The surface covered by the binder was a largely helical patch of Hypoxia-inducible factor 1-alpha-like from Salmoninae, rich in leucine and isoleucine and bordered by charged and polar side chains. The target sequence used may represent a single domain of the protein, and the binder was a helical minibinder of 94 residues.

Target sequence: MTPERERRRIMSCEAARARRRAESQVLIDMSQLLPLPSSLRPQLDKPSIIRLTISYLRIHTLLSGFADRQTWERRDEEGERDTWE

Starting design: MSARERLLRRHEALVRSVASPEVAERYLKRADEFVEAFEKARRSKNPYKVAGSYVRSFKERYGGEEAGIAFLLALAYLTDDYEPVLKLLKKLSQ

The predicted pose of the binder on its target:
């Protein structure tokens, strides 16, 4: 066994753990955007958070498509922004 | 049988497949209330404001946990993705 081989193995394991922690944190952050009470969030596993986020975005898109949502890109300036949509 | 009747039968069958009769009856009723509220909000002049008002009202009437689970079941009905809410309903029935 060489010291270089052992060092690479340790670094690879640490990198893998760091990636898993980062992925878990992103999922936690994403779950907090869902309009759910804090008592339900811990009961959701990772696949559920992803599926619920997708479903919520679909409903959110439907509501935005039928309403004057945020008019950030429109301004109420008739014609200019509307004609581009 | 209409397309709406098929969707409702599927909706009820999925919920009843994992939940006790008491849990299924409660949450099917609450989800129907949310779906009606969503449809009213979609037709309104300001859907986000109207939907927000309904959500606050439901939380006041039923509490955050019951309203949250009912919301998730309504979401499943509207988007045809039941997996997350069925896991929760199964836990509630155990």
């Amino acid at each position: 066994m060489t010291p270089e081989r052992e060092r690479r193995r340790i670094m690879s394991c640490e990198a893998a753990r760091a990636r898993r922690r980062a992925e878990s944190q992103v999922l936690i952050d994403m779950s907090q955007l869902l309009p759910l009470p804090s008592s339900l969030r811990p009961q959701l596993d990772k696949p559920s958070i992803i599926r619920l986020t997708i479903s919520y975005l679909r409903i959110h898109t439907l509501l935005s498509g039928f309403a004057d949502r945020q008019t950030w890109e429109r301004r109420d300036e008739e014609g200019e922004r509307d004609t581009w949509e | 049988m209409s397309a709406r009747e098929r969707l409702l039968r599927r909706h009820e069958a999925l919920v009843r497949s994992v939940a006790s009769p008491e849990v299924a009856e409660r949450y099917l009723k609450r989800a129907d209330e949310f779906v009606e509220a969503f449809e009213k909000a979609r037709r309104s002049k300001n859907p986000y404001k109207v939907a927000g008002s309904y959500v606050r009202s439901f939380k006041e009437r039923y509490g955050g946990e019951e309203a949250g689970i009912a919301f998730l079941l309504a979401l499943a009905y509207l988007t045809d993705d039941y997996e997350p809410v069925l896991k929760l309903l199964k836990k509630l029935s155990q």

All structures and binding outcomes were computed, not measured.

In the starting model, the binder's fourth helix laid Phe71, Leu72, Leu75 and Leu78 across target Pro35, Leu36, Leu52, Tyr56 and Ile59. On one side, binder Phe38 and Tyr48 met target Leu63. On the other, binder Asp81 and Glu83 formed salt bridges with target Arg51, and binder Lys87 paired with target Asp45. Each trial made its swaps in the binder, starting from the best design so far, and was compared with that design.

In trial 1, the predicted effect of F38M, F71L, T79S and E83Q was much weaker binding. The variant could not be placed reliably on the target. The swaps removed aromatic rings that had lain against target Ile59, Leu63, Pro35 and Tyr56, trimmed a side chain beside target Ser55 and neutralized a partner of target Arg51, but their separate costs were unknown.

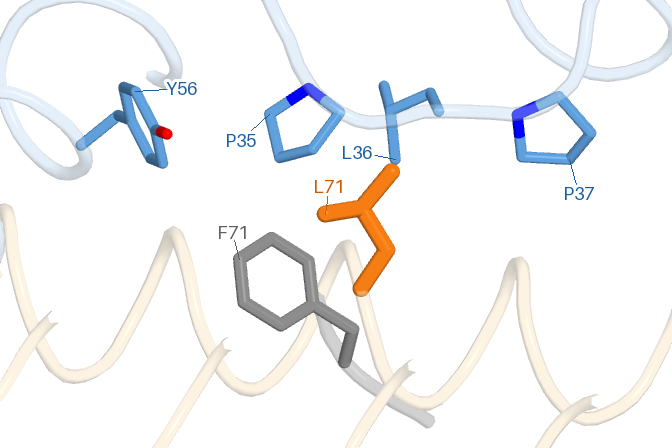
F71L overlaid on the earlier pose near target Pro35 and Tyr56, with the old side chain gray, the new one orange and target residues blue. Only one of the repeated predictions is pictured each time, with dashes for its possible hydrogen bonds; the text goes by what most predictions agree on, which may be fewer bonds.

In trial 2, the predicted outcome of D81N for engagement of the target was a loss. Binder Asp81, in a loop, had rested against target Arg51 and formed a salt bridge with it. No dependable pose emerged, but because asparagine is similar in size and neutral, the missing charge was the probable cause.

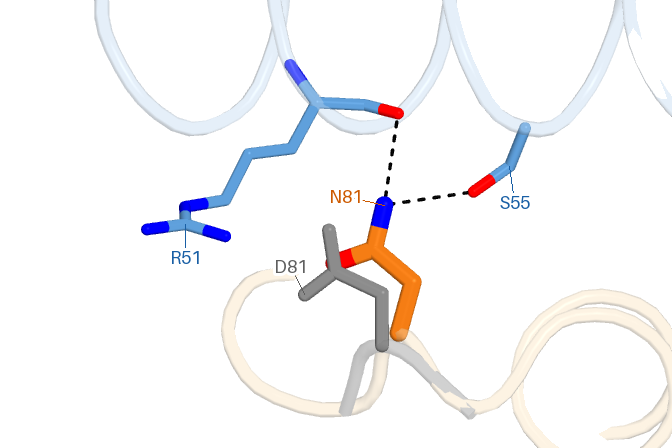
D81N beside target Arg51 and Ser55.

Scoring R42T, I69P, L72M and L88A in trial 3 suggested far poorer predicted binding. Binder Ile69 had contacted target Leu40, binder Leu72 target Leu36 and Leu52, and binder Leu88 target Gln43. The new contacts were uncertain. Proline may have disrupted the fourth helix, although that swap was not isolated.

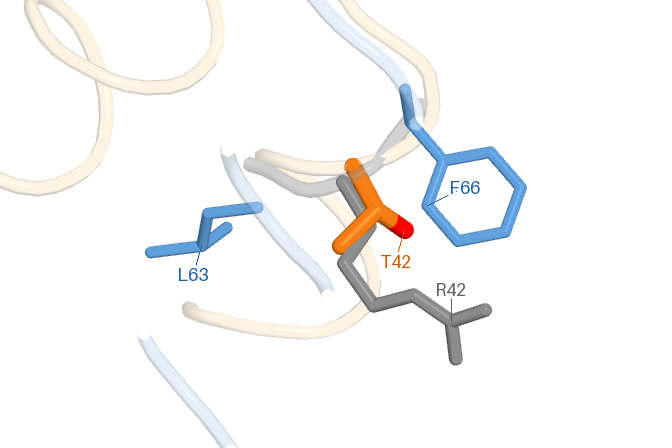
R42T overlaid on the earlier pose near target Leu63 and Phe66.

In trial 4, F38L, Y48W, L75D and E83Q were expected to weaken binding greatly. Binder Tyr48 had hydrogen-bonded to target His60, and binder Leu75 had lain against target Ser55, Tyr56 and Ile59. Burying an aspartate in that mostly nonpolar site would plausibly be costly, though no trustworthy pose was available to show it.

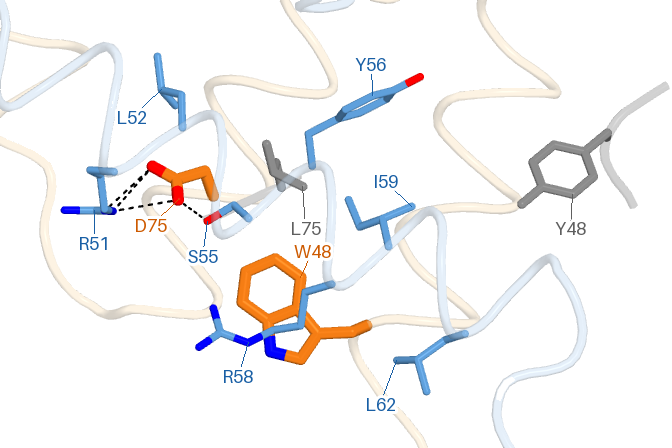
L75D and Y48W, with target Leu52, Ser55, Tyr56 and Ile59.

In trial 5, the computed outcome of R42W was a loss of engagement. Binder Arg42 had only grazed target Leu63, whereas tryptophan packed against it. However, the pose shifted, binder Phe38 and Tyr48 both lost contact with that leucine, and Tyr48 gave up a hydrogen bond to target His60. The bulky ring apparently displaced more than it contributed.

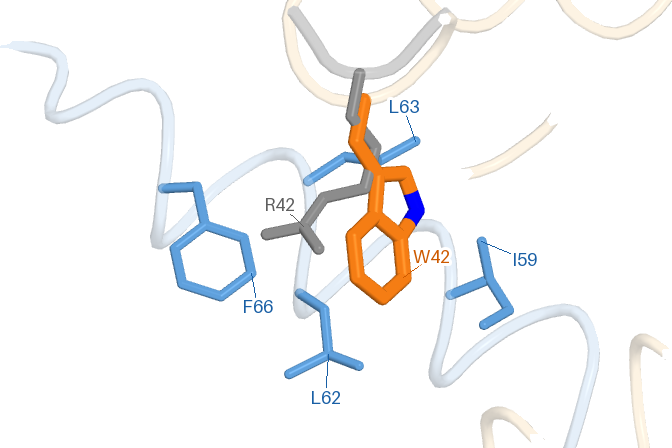
R42W near target Leu62, Leu63 and Phe66, with the old binder overlaid on the new pose.

Scoring R42L, P47V, L75Y and L78F in trial 6 pointed to much poorer predicted binding. Binder Arg42 and Pro47 had been marginal neighbors of target Leu63, while both replaced leucines had touched target Ile59. Larger aromatic rings may have crowded the target helix, but the variant's placement was unresolved.

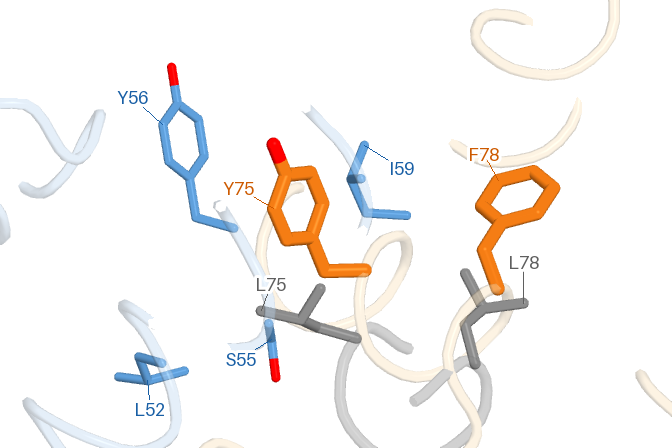
L75Y and L78F near target Ser55, Tyr56 and Ile59.

In trial 7, the expected effect of P84R was much weaker binding. Pro84, in the binder's fifth helix, had nestled among target Ser48, Arg51 and Leu52. Arginine yielded no reliable pose, perhaps because a long, positive side chain fitted badly in a tight space beside another arginine.

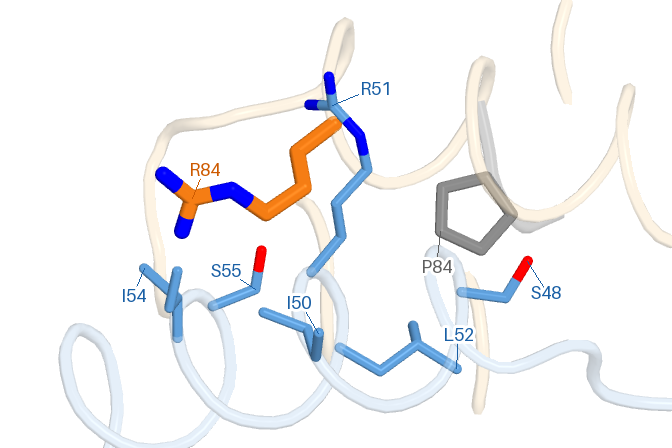
P84R overlaid on the earlier pose among target Ser48, Arg51 and Leu52.

In trial 8, the modelled outcome of F38G, G68L, I69L and K91T was a large loss of engagement. Glycine removed the ring that had covered target Ile59 and Leu63, and leucine added bulk where binder Gly68 had skimmed target Leu36, Pro37 and Leu40. Either could have mattered, and the model was too uncertain to show new contacts.

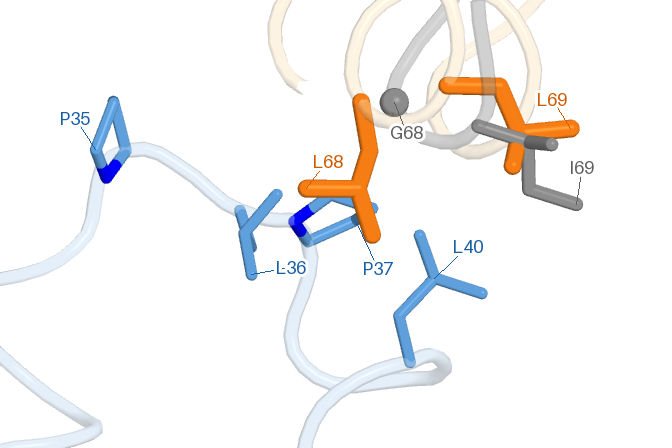
G68L and I69L overlaid on the earlier pose near target Leu36, Pro37 and Leu40.

Scoring T79V in trial 9 suggested essentially unchanged predicted binding, and the swap was not kept. The pose shifted, and valine retained threonine's packing against target Ser55, Arg58 and Ile59 without its hydrogen bond to Ser55. The two side chains have similar shapes, so fit seemed to matter more here than the hydroxyl.

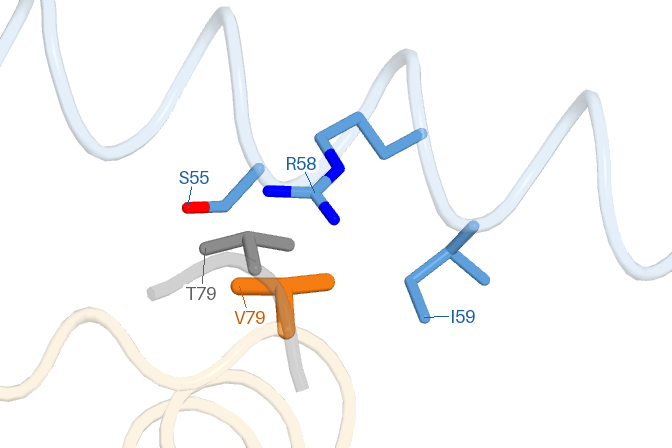
T79V against target Ser55, Arg58 and Ile59.

In trial 10, F71L, L72M, D81N and E83R were predicted to make binding far weaker. No credible pose resulted. The first two swaps altered side chains that had covered target Pro35, Leu36, Leu52 and Tyr56. The others removed both acidic partners of target Arg51 and put a like charge nearby, which probably compounded the loss seen with D81N alone.

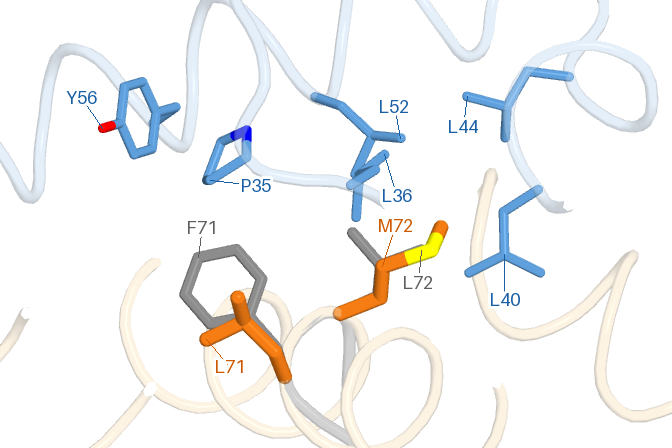
F71L and L72M overlaid on the earlier pose near target Pro35, Leu36, Leu52 and Tyr56.

In trial 11, the computed outcome of L75Y was a large loss of engagement. Leucine had fitted against target Ser55, Tyr56 and Ile59, and with tyrosine the binder could not be positioned with confidence. The rigid, hydroxyl-bearing ring probably suited this central site poorly, and this swap could have sufficed for the result of trial 6.

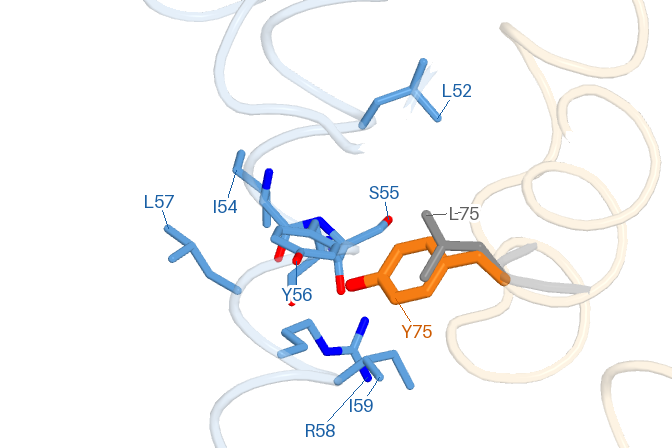
L75Y overlaid on the earlier pose near target Ser55, Tyr56 and Ile59.

Scoring F38Y, Y48K, L75S and L78I in trial 12 indicated far poorer predicted binding. Lysine replaced the ring that had lain on target His60 and Leu63, and serine left little to fill the space beside target Tyr56 and Ile59. Lost nonpolar packing was a reasonable explanation, though the new arrangement remained undetermined.

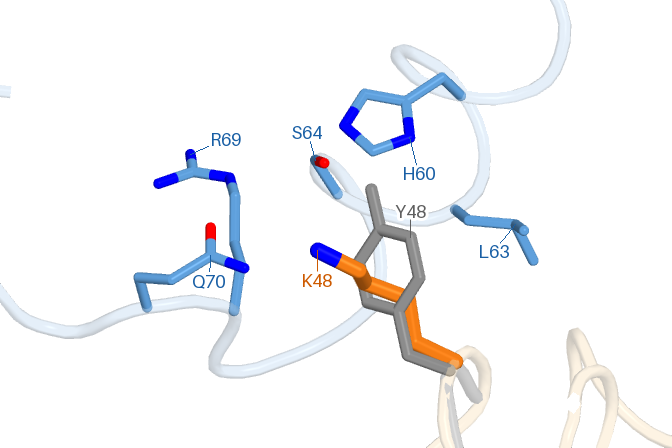
Y48K overlaid on the earlier pose near target His60, Leu63 and Ser64.

In trial 13, the expected effect of A51L was stronger binding, and the variant replaced the starting design as the best design so far. Ala51, in the binder's third helix, had made no consistent contact, whereas leucine reached target Leu63. The pose shifted and binder Leu75 lost contact with target Tyr56, but the added hydrophobic packing apparently outweighed this.

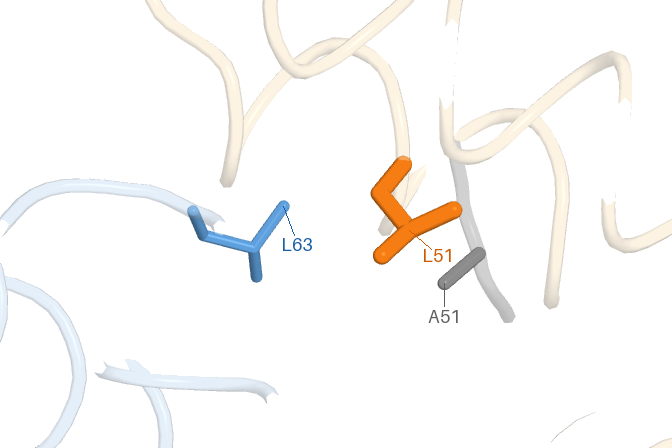
A51L beside target Leu63.

In trial 14, the predicted outcome of V55R and L75M was improved engagement, and both were carried forward with A51L. Binder Val55 had touched target Trp84, while the arginine lay against target Pro35. Methionine kept the contacts with target Ser55 and Ile59 and regained target Tyr56, perhaps because its flexible, nonpolar chain could adapt where tyrosine could not. Neither swap was tested alone.

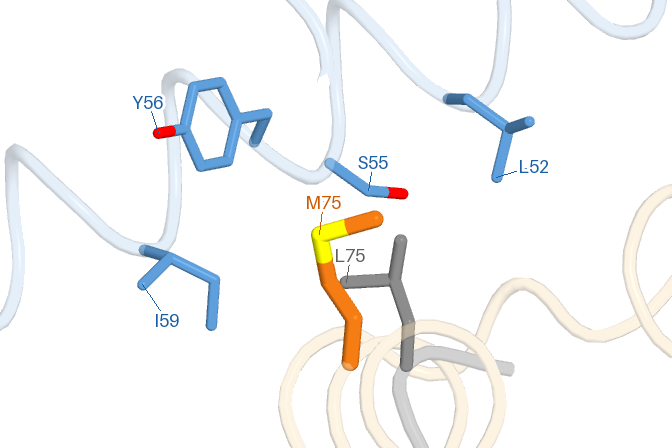
L75M among target Leu52, Ser55, Tyr56 and Ile59.

Scoring Y48H, G68A, A74M and K90R in trial 15 suggested better predicted binding, and all four were kept. Binder Tyr48 had hydrogen-bonded to the backbone of target His60. Histidine, which can both donate and accept hydrogen bonds, bonded to target His60 and Ser64 and stayed against Leu63. The methyl of binder Ala68 firmed up a glancing contact with target Leu36 and Pro37, while binder Met74 only brushed target Ile59 and position 90 still made no lasting contact.

Elsewhere, binder Leu92 took over from Ile69 against target Leu40, and binder Asp81 lost its packing with target Arg51 but kept the salt bridge. The gain could not be assigned to any one swap.

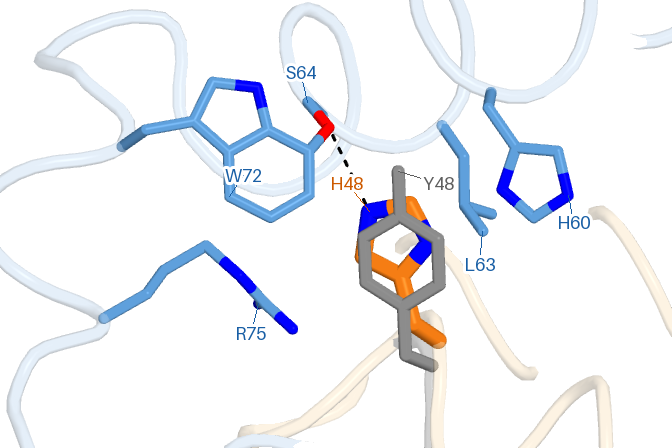
Y48H near target His60, Leu63 and Ser64, with the old binder overlaid on the new pose.

In trial 16, P47Y, L72F, T79D and K91S were expected to weaken binding greatly, and they were discarded. Locally, binder Tyr47 stayed on target Leu63, binder Phe72 added target Pro35, binder Asp79 gained a salt bridge with target Arg58, and binder Ser91 hydrogen-bonded to target Gln43, whose backbone the lysine had bound. However, the pose shifted, separating binder Phe38 from target Ile59 and Leu62, and binder His48 from target Leu63. Those losses may have outweighed the additions.

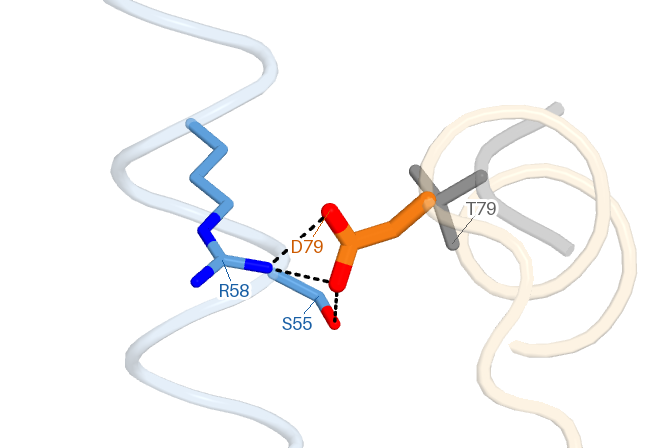
T79D near target Ser55 and Arg58, with the old binder overlaid on the new pose.

In trial 17, the modelled outcome of R42L, I69T, F71R and E83I was a large loss of engagement, and none was kept. Binder positions 42 and 69 remained peripheral. Binder Arg71 held target Pro35 but lost the ring's contacts with target Tyr56 and Ile59, and binder Ile83 touched target Arg51 without a salt bridge. The shifted pose also traded contacts elsewhere. The missing aromatic packing and charge pairing were plausible causes.

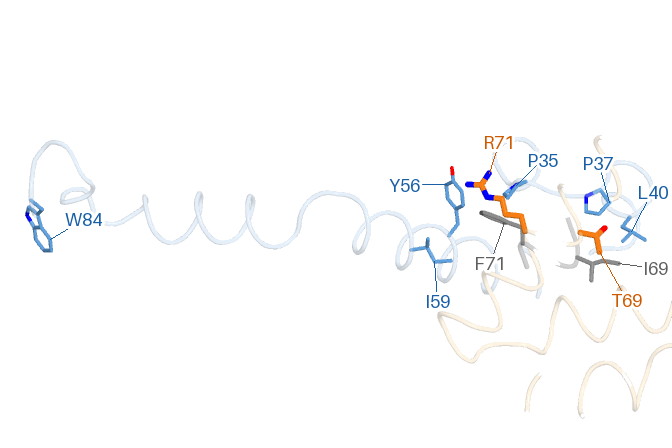
F71R and I69T near target Pro35, Pro37, Leu40, Tyr56 and Ile59.

The best design overall came from trial 15 and carried Y48H, A51L, V55R, G68A, A74M, L75M and K90R. Its interface was modelled with confidence, and its predicted binding was far better than that of the starting design.

Final design: MSARERLLRRHEALVRSVASPEVAERYLKRADEFVEAFEKARRSKNPHKVLGSYRRSFKERYGGEEAAIAFLLMMAYLTDDYEPVLKLLRKLSQ

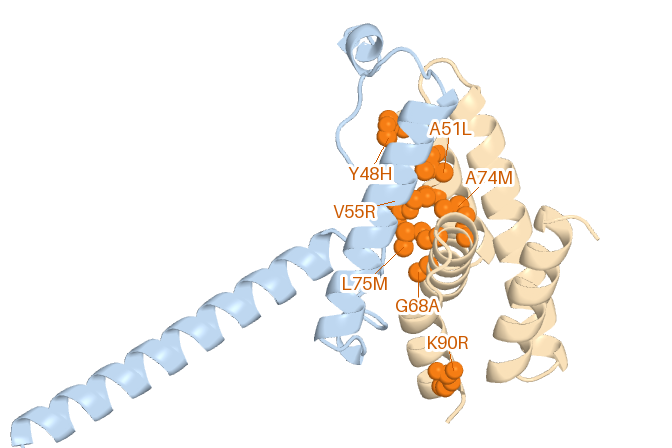
The whole final complex, with the target pale blue, the binder pale orange and side chains that differ from the start as orange spheres.

The predictions favored a binder that covered target Pro35, Leu36, Leu52, Tyr56, Ile59 and Leu63 with well-fitted nonpolar side chains: Phe38, Phe71, Leu72, Leu78, leucine or methionine at 75, and leucine at 51, the only gain traced to a single swap. Around target Arg51 they favored acidic Asp81 and compact Pro84 on the binder, and probably Glu83. Binder position 79 accepted threonine or valine, while hydrogen-bonding His48, long Arg55 and small Ala68 were supported only in combination with other swaps.

The predictions disfavored tyrosine at binder position 75, arginine at 84, tryptophan at 42 and loss of the charge at 81. Less directly, they argued against small polar residues at 75, proline within the fourth helix, and new contacts gained at the expense of packing on target Ile59 and Leu63.